The target is the large ribosomal subunit protein uL23 from *Bacillus cereus*, possibly a single domain of it.

Target sequence: MRDPRDIIKRPVITERSMEMMAEKKYTFDVDVKSNKTEVKDALEAIFGVKVEKVNIMNYKPKAKRVGRHAGFTSRRRKAIVKLTADSKEIEIFQGV

Starting nanobody, with residues in both chains numbered sequentially: EVQLVESGGGLVQAGGSLRLSCAASGSIASVDSVGWYRQAPGKQRVVVASIDSGGEIDYSNSVKGRFTISRDNAKNTVYLQMNSLKPEDTAVYYCWLLDDGWKPYWGQGTQVTVSS

Co-folded model of the target and the binder:
């Protein structure tokens, strides 16, 4: 089994992701090769939560500038994870 | 153990500008994300801007085109340039930081008041 922290890269903190917490939905950057099952299993292992649903979103590389240089962002994959009603919350978002 | 101190708030007339600063007590070069949220009286906190570890920037729809987040890793400082301010922008603005262990930190906030 892959290390859960190789699947779940970081929490996503935006206006929208914070609004979705009222619906027990949490947003993470995930490994670009991950699937819904891997994301669910990894989150349950890391946080001890009960995952009801995983929605995956893929993002194309975007052009960016760093000083005088142009390049592209890396390909990104995000997951919106809905927890079951009886699950505990993921507390890392509570202080933001 | 990271401490954050916001500054640059104040009273400004609508259409004006302010630049907020957030000084961190430690390095911000390797953190998962930094950003700003605001809280108006009687309202919940709302994230207004963020920068993640890959450099991706996100803005609330209410501030897009008017606010600009940036950071200076050499000075361990995060900035929020706020232009074309509206009375609706009146709030306490907080800087936040999510470290590489996913632990959040925030400061005491700085008051921004926009009069018409």
């Amino acid at each position: 089994m892959r290390d859960p922290r190789d699947i779940i890269k970081r929490p996503v903190i935006t206006e929208r992701s914070m609004e979705m917490m009222a619906e027990k939905k949490y947003t993470f950057d995930v490994d670009v090769k991950s699937n819904k099952t891997e994301v669910k299993d990894a989150l349950e292992a890391i946080f001890g939560v009960k995952v009801e649903k995983v929605n995956i979103m893929n993002y194309k590389p975007k052009a960016k500038r760093v000083g005088r240089h142009a390049g592209f962002t890396s390909r990104r994959r995000k997951a919106i994870v809905k927890l079951t009603a009886d699950s505990k919350e993921i507390e890392i978002f509570q202080g933001v | 153990e990271v401490q954050l101190v916001e500054s640059g708030g104040g009273l400004v007339q609508a259409g004006g500008s302010l630049r907020l600063s957030c000084a961190a007590s430690g390095s911000i070069a390797s953190v998962d994300s930094v950003g700003w949220y605001r809280q108006a009286p009687g309202k919940q906190r709302v994230v207004v801007a963020s920068i993640d570890s890959g450099g991706e920037i996100d803005y609330s729809n209410s501030v897009k085109g008017r606010f600009t987040i940036s950071r200076d890793n050499a000075k361990n400082t995060v900035y929020l340039q706020m232009n074309s301010l509206k009375p609706e922008d009146t709030a306490v603005y907080y800087c936040w930081l999510l470290d590489d262990g996913w632990k959040p930190y925030w400061g005491q906030g700085t008051q921004v008041t926009v009069s018409s």

Every structure and every verdict on binding below is computed, the verdicts being predictions drawn from scoring modelled interfaces; nothing here is measured.

## Trial 1: Ser33 to Ala

The first mutation replaces Ser33 of the binder with alanine. Ser33 lies in the first complementarity-determining loop (CDR1), where it makes only slight contact with the target's Ile13.

Grafting Ser33 to Ala onto the starting design is predicted to improve its grip on the target, and the variant becomes the best design so far. Ala33 itself has no steady contact with the target. Elsewhere, the binder's Pro104 now rests against Ile92 and Phe93 of the target, and its Trp106 reaches Gln94. A likely reason is that the serine hydroxyl has no polar partner beside Ile13, so little is lost when it goes.

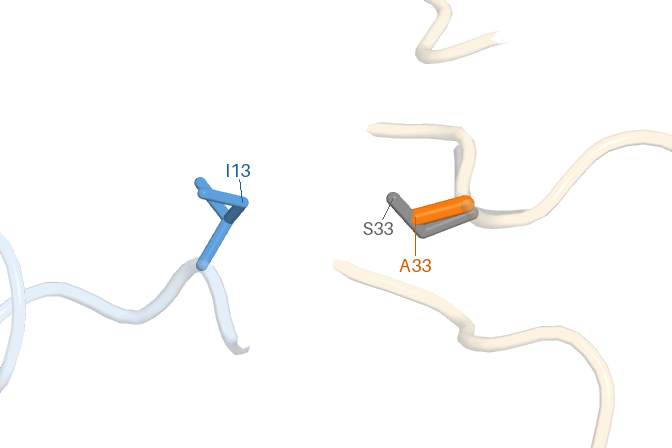
Close-up of Ser33 to Ala, with the old side chain in gray, the new one in orange and the target's Ile13 in blue. Each close-up shows one of several predicted models, with close polar atoms joined by dashes; the discussion ignores those that don't recur across predictions.

## Trial 2: Asp58 to Thr

Asp58, in the second loop (CDR2), sits against the target's Thr14. The mutation exchanges this acid for threonine, which is uncharged but still polar.

Per the model, binding after Asp58 to Thr moves downward relative to the best design so far, which therefore stays as it was. Thr58 keeps the contact with Thr14. What disappears is a neighbouring hydrogen bond between the binder's Ser60 and the target's Glu15, and that loss may account for the result.

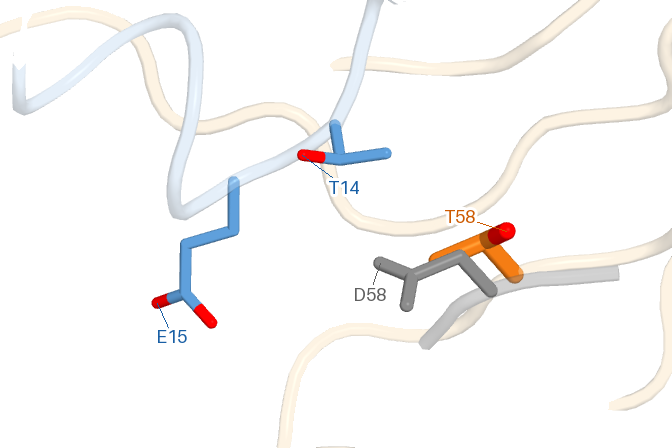
Close-up of Asp58 to Thr, with the target's Thr14 and Glu15.

## Trial 3: Asp52 to Arg

Asp52, also in CDR2, forms a salt bridge with the target's Arg76, although it lies close to another acid, the target's Asp29. The mutation reverses its charge.

For this binder, Asp52 to Arg is predicted to hinder binding, and the best design so far is kept. Arg52 lies along the target's Arg10, a like charge, and its side chain hydrogen-bonds to the backbone of Pro11. The binder's Glu56 gains a salt bridge with Arg10 but leaves Arg76, while Ser50 and Ser53 lose their hydrogen bonds to the backbone of Ile13 and to Arg10. The likely cost is electrostatic: an attraction to Arg76 is traded for a positive charge beside Arg10.

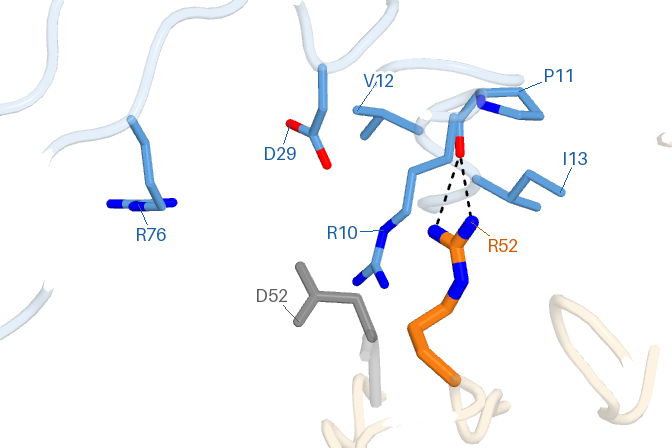
Close-up of Asp52 to Arg, with the target's Arg10, Pro11, Val12, Ile13, Asp29 and Arg76.

## Trial 4: Trp102 to Ser

Trp102, in the third loop (CDR3), has the broadest contact of any binder residue. Its aromatic side chain lies against the target's Arg5, Ile8, Arg10, Pro11, Ile46 and Phe47. The mutation puts a small, polar serine in its place.

With the best design so far as the baseline, Trp102 to Ser lowers predicted affinity for the target by a large margin, and the mutation is not carried forward. The model finds no dependable placement for the variant, so no new contacts can be described. Serine is probably too small and too polar to replace the tryptophan on this largely apolar surface.

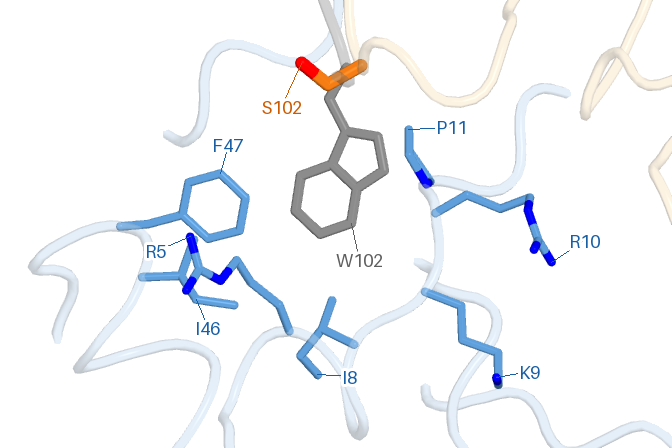
Close-up of Trp102 to Ser, with the target's Arg5, Ile8, Lys9, Arg10, Pro11, Ile46 and Phe47.

## Trial 5: Asp32 to Leu with Glu56 to Tyr

Two acids change together. Asp32, in CDR1, lies against the target's Arg10. Glu56, in CDR2, forms salt bridges with Arg76 and Lys78 and also rests on Arg76. The first becomes leucine and the second tyrosine.

The predicted binding of the Asp32 to Leu, Glu56 to Tyr variant outperforms the best design so far, whose place it takes. Leu32 makes only slight contact with Lys9, Arg10 and Pro11, while Tyr56 stays against Arg76 without a salt bridge. Asp52 also loses its salt bridge with Arg76, and Val46 and Val47 leave Glu15 and Thr14. In exchange, the binder's Tyr37 reaches Met18 and Phe93, and Ser50 settles against Ile13. These new contacts with apolar residues may outweigh the lost charge pairs, but the trial cannot say which mutation matters more.

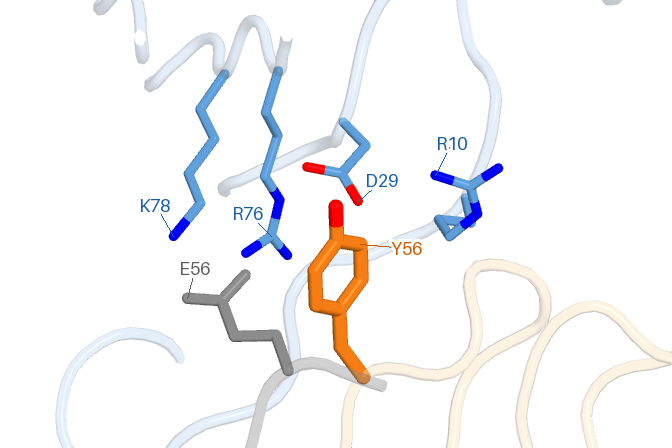
Close-up of Glu56 to Tyr, with the target's Arg10, Asp29, Arg76 and Lys78.

## Trial 6: Asp52 to Arg with Pro104 to Met

Arginine is tried again at position 52, now alongside a CDR3 mutation, Pro104 to Met. In the best design so far, Asp52 rests on the target's Arg10 near Asp29, and Pro104 lies against Ile92.

It would seem that Asp52 to Arg with Pro104 to Met leaves predicted affinity for the target far lower, so neither mutation is kept. Arg52 now pairs with Asp29, but it also sits near the positive charges of Arg76 and Lys78. Met104 has only light contact with Ile92 and Gln94. Tyr37 loses both Met18 and Phe93, and Ser50 leaves Ile13, although Leu32, Val46 and Val47 gain contacts with Pro11, Glu15 and Thr14. The loss of apolar contact is a plausible cause, but the pair does not show which mutation brings it about.

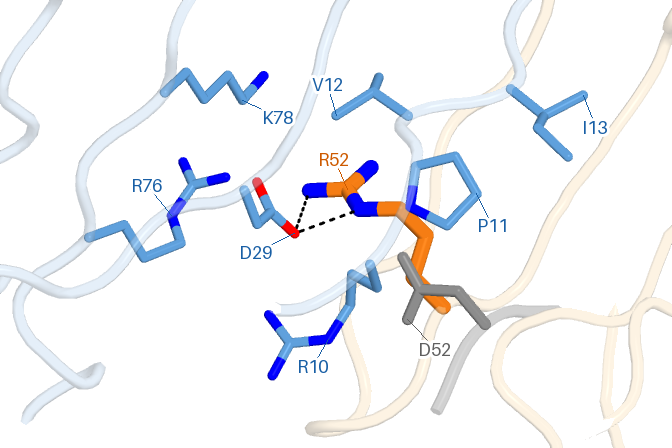
Close-up of Asp52 to Arg in the double variant, with the target's Arg10, Pro11, Val12, Ile13, Asp29, Arg76 and Lys78.

## Trial 7: Ala33 to Ser

This mutation restores the original serine at position 33, now in the company of Leu32 and Tyr56. Ala33 has slight contact with the target's Pro11 and Ile13.

Grafting Ala33 to Ser onto the best design so far is predicted to loosen its grip on the target, and alanine stays. Ser33 keeps only a light touch on Ile13. Asp52 recovers its salt bridge with Arg76, and Val46 and Val47 return to Glu15 and Thr14, but Tyr37 loses Met18 and Phe93, and Val47 also leaves Met18. As in the first trial, a hydroxyl without a polar partner probably suits this spot less well than a plain methyl group.

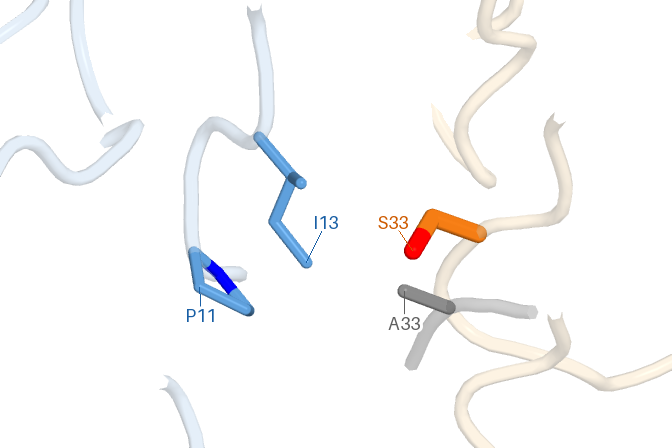
Close-up of Ala33 to Ser, with the target's Pro11 and Ile13.

## Trial 8: Asp58 to Thr

Threonine returns to position 58, where Asp58 still rests against the target's Thr14.

Per the model, binding after Asp58 to Thr moves neither clearly up nor down relative to the best design so far, which is retained. Thr58 keeps Thr14 and adds a side-chain hydrogen bond to the backbone of Ile13. Ser50 gives up its own hydrogen bond to that same backbone, and Tyr37 leaves Met18. One polar contact roughly replaces another, which may explain the balance.

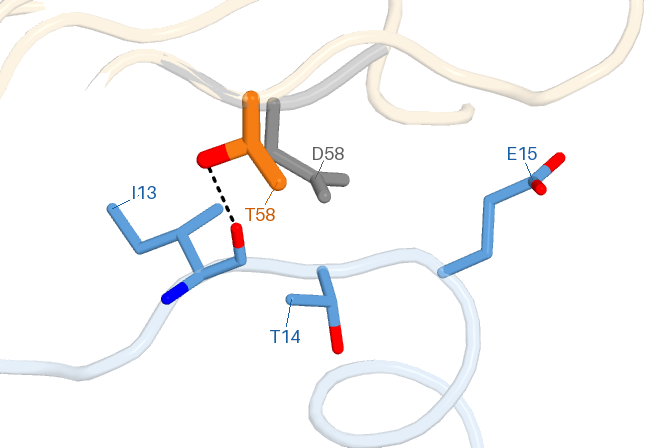
Close-up of Asp58 to Thr, with the target's Ile13, Thr14 and Glu15.

## Trial 9: Leu32 to Asp

Here the original acid comes back at position 32 while Tyr56 stays. Leu32 touches the target's Lys9, Arg10 and Pro11 only lightly.

For this binder, Leu32 to Asp is predicted to hinder binding, so leucine remains. Asp32 settles against Arg10, Asp52 regains its salt bridge with Arg76, and Ser60 regains its hydrogen bond to Glu15. Yet Tyr37 loses Met18 and Phe93, and Val47 loses Met18. The exchange suggests that apolar contact counts for more here than the recovered polar links. It also shows that, with Tyr56 present, Leu32 contributes to the predicted gain of the fifth trial.

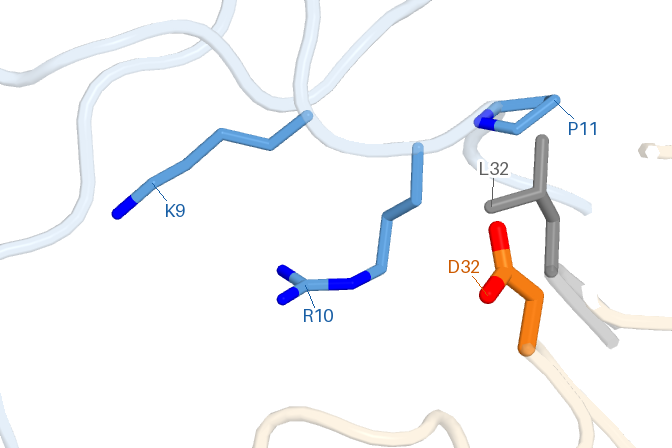
Close-up of Leu32 to Asp, with the target's Lys9, Arg10 and Pro11.

## Trial 10: Leu32 to Asp with Ser53 to Asp

The same CDR1 mutation is now joined by Ser53 to Asp in CDR2. Ser53 hydrogen-bonds to the target's Arg10, and Leu32 lies lightly beside it.

With the best design so far as the baseline, Leu32 to Asp with Ser53 to Asp lowers predicted affinity for the target by a large margin, and the design is left unchanged. Both new acids lie against Arg10, and Asp53 forms a salt bridge with it. Arg45, Val46 and Val47 gain contacts with Val96, Glu15 and Thr14, while Tyr37 again loses Met18 and Phe93, and Val47 loses Met18. The drop is larger than with Leu32 to Asp alone, so Asp53 seems to add to the harm. Repulsion from nearby Asp52 is one possible reason; the contacts themselves do not settle it.

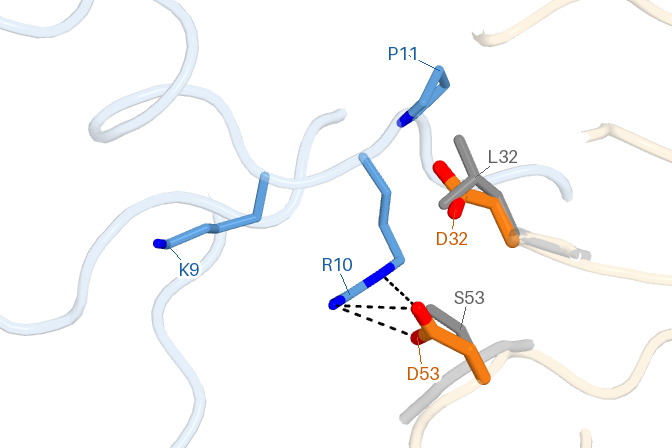
Close-up of Leu32 to Asp and Ser53 to Asp, the old binder laid onto the new pose, with the target's Lys9, Arg10 and Pro11.

## Trial 11: Asp52 to Arg

Arginine at position 52 is now tried alone in the same design that received it together with Met104. Asp52 rests on the target's Arg10 and lies near Asp29, with no salt bridge to Arg76.

The predicted binding of the Asp52 to Arg variant roughly parallels that of the best design so far, and aspartate is kept. Arg52 forms a salt bridge with Asp29, hydrogen-bonds through its side chain to the backbone of Pro11, and lies against Val12 and Ile13. Ser53 gains a hydrogen bond to Arg10 through its own backbone, and Tyr56 reaches Arg10. With no Arg76 salt bridge left to lose, the charge reversal probably costs less than it does in the third trial. The large drop in the sixth trial therefore points towards Met104, or its combination with Arg52.

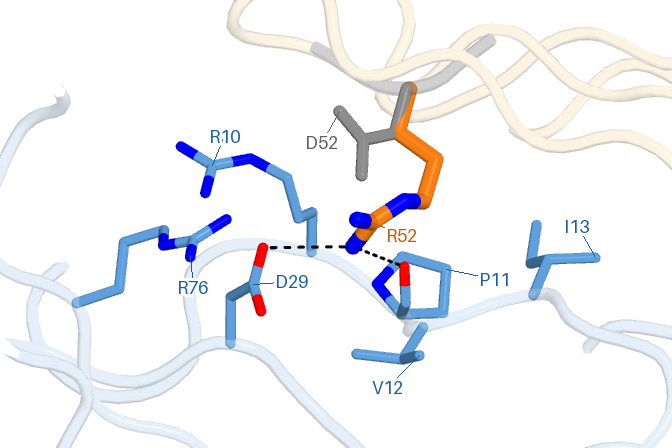
Close-up of Asp52 to Arg, with the target's Arg10, Pro11, Val12, Ile13, Asp29 and Arg76.

## Trial 12: Gly54 to Asp

Gly54, in CDR2, has slight contact with the target's Arg10. The mutation gives it an acidic side chain.

It would seem that Gly54 to Asp leaves predicted affinity for the target far lower, and glycine stays. Asp54 does form a salt bridge with Arg10, and Arg45 gains contacts with Gly95 and Val96, including a side-chain hydrogen bond to the backbone of Gly95. Tyr37, however, loses Met18 and Phe93, and Val47 loses Met18. A further negative charge in a loop that already holds Asp52 may be unfavourable, though the contacts do not fully explain so large a fall.

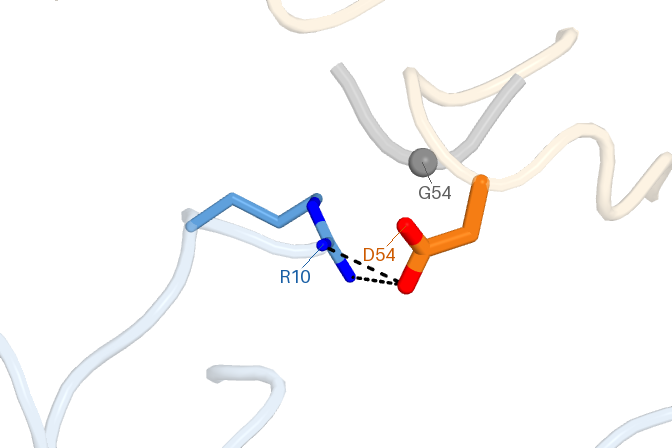
Close-up of Gly54 to Asp, with the target's Arg10.

## Trial 13: Trp96 to Tyr

Trp96, in CDR3, lies against the target's Ile13 and Phe93, and its side chain hydrogen-bonds to the backbone of Ile92. Tyrosine is smaller but likewise aromatic and able to hydrogen-bond.

Grafting Trp96 to Tyr onto the best design so far is predicted to improve its grip on the target, and the variant becomes the new best. Tyr96 keeps both the hydrogen bond to Ile92 and the contact with Phe93, but gives up Ile13. Tyr37 also leaves Phe93, and Trp102 leaves Ile46. Fewer contacts do not explain a gain; perhaps the smaller ring keeps the essential interactions with less crowding.

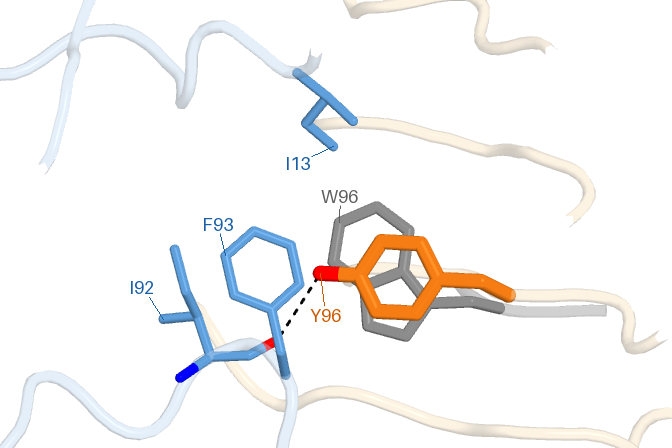
Close-up of Trp96 to Tyr, with the target's Ile13, Ile92 and Phe93.

## Trial 14: Tyr96 to Gly with Leu98 to Arg

Two CDR3 residues change at once. Tyr96 holds the backbone of Ile92 and rests on Phe93, while Leu98 lies against the target's Pro11 and Ile92. They become glycine and arginine.

Per the model, binding after Tyr96 to Gly with Leu98 to Arg moves far downward relative to the best design so far, which is unchanged. No reliable placement emerges, so there are no new contacts to read. Glycine removes the aromatic ring and arginine brings charge to an apolar patch; either could do harm, and the trial does not separate them.

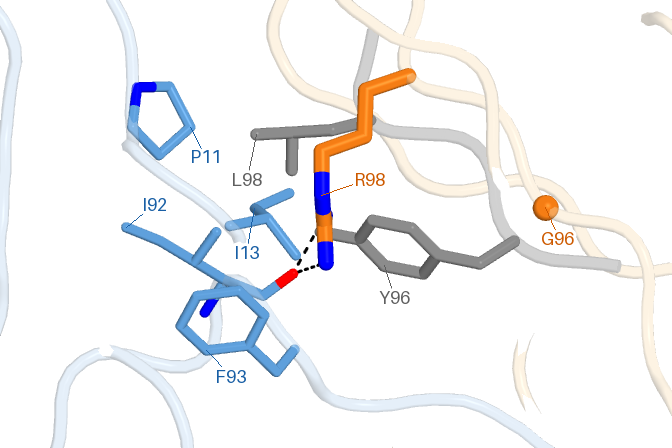
Close-up of Tyr96 to Gly and Leu98 to Arg, with the target's Pro11, Ile13, Ile92 and Phe93.

## Trial 15: Leu32 to Tyr with Trp102 to Asp

Leu32 still lies lightly beside the target's Lys9, Arg10 and Pro11. Trp102 now covers Ile8, Lys9, Arg10, Pro11, Phe28, Phe47 and Ile92. The mutations introduce tyrosine and aspartate respectively.

For this binder, Leu32 to Tyr with Trp102 to Asp is predicted to hinder binding severely, and neither is adopted. The model again offers no trustworthy placement. Losing the large aromatic at position 102 is a likely cause, in keeping with the serine variant, but the effect of Tyr32 remains unknown.

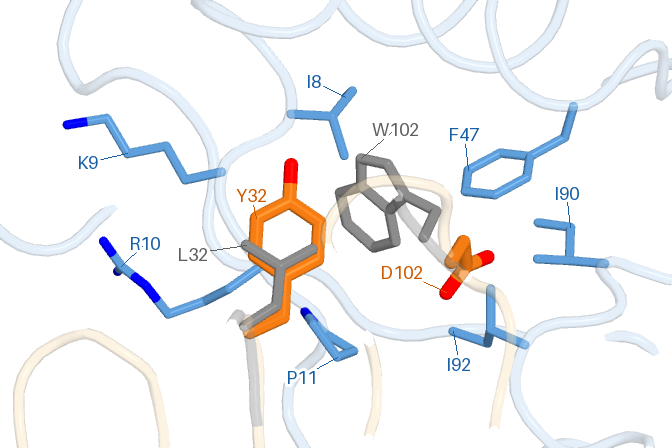
Close-up of Leu32 to Tyr and Trp102 to Asp, the variant laid onto the earlier design's pose, with the target's Ile8, Lys9, Arg10, Pro11, Phe47, Ile90 and Ile92.

## Trial 16: Gly54 to Ala

Position 54 is revisited with the smallest possible side chain in place of glycine, which still has slight contact with the target's Arg10.

With the best design so far as the baseline, Gly54 to Ala keeps predicted affinity for the target about level, and glycine is retained. Ala54 rests more firmly against Arg10. A methyl group is small and uncharged, so it probably disturbs little and adds little.

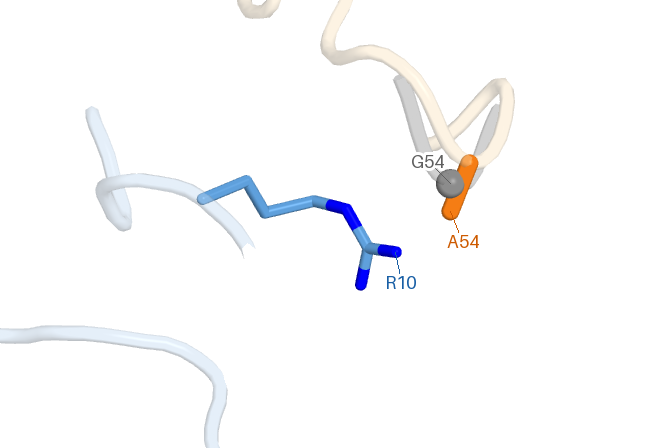
Close-up of Gly54 to Ala, with the target's Arg10.

## The final design

The overall best is the variant from the thirteenth trial. It carries Asp32 to Leu, Ser33 to Ala, Glu56 to Tyr and Trp96 to Tyr, and its predicted binding is far better than that of the starting design.

Final sequence: EVQLVESGGGLVQAGGSLRLSCAASGSIASVLAVGWYRQAPGKQRVVVASIDSGGYIDYSNSVKGRFTISRDNAKNTVYLQMNSLKPEDTAVYYCYLLDDGWKPYWGQGTQVTVSS

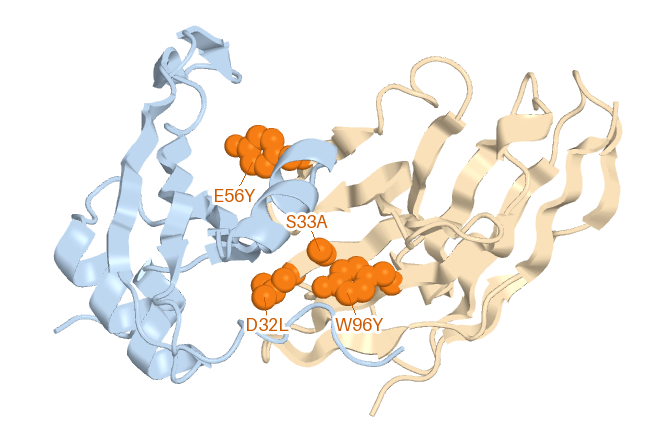
The whole final complex, with the target in pale blue, the binder in pale orange and the side chains that differ from the start as orange spheres.

## What this target wants from a binder

The predictions favor a CDR3 that presents bulky, mostly apolar side chains to the surface formed by Ile8, Pro11, Phe28, Phe47 and Ile92. Position 102 calls for a large aromatic: serine alone is severely damaging, and aspartate fails in company with Tyr32. Position 96 favors an aromatic that can also hydrogen-bond to the backbone of Ile92, with tyrosine preferred to tryptophan. Leucine at 98 and proline at 104 suit their apolar neighbours. Arginine at 98 and methionine at 104 are best avoided, though each is tested only as part of a pair.

In CDR1, the predictions favor alanine over serine at position 33, in both directions of the exchange, and leucine over aspartate at position 32. Tyr56 belongs to a favorable pair, but its own share is unproven.

Around Arg10, more negative charge is not automatically better. Aspartate at 54 forms a salt bridge and still fares far worse, while glycine and alanine are about equal; aspartate at 53 also looks unwise, though it is tried only with Asp32. Positions 52 and 58 depend on context: Arg52 and Thr58 are unfavorable early on, yet nearly neutral once Leu32 and Tyr56 are present.

Finally, the framework deserves protection. Variants in which Tyr37 loses both Met18 and Phe93 are all predicted to be worse, whereas losing just one of them can be tolerated. A new salt bridge is a poor bargain if it costs that apolar contact.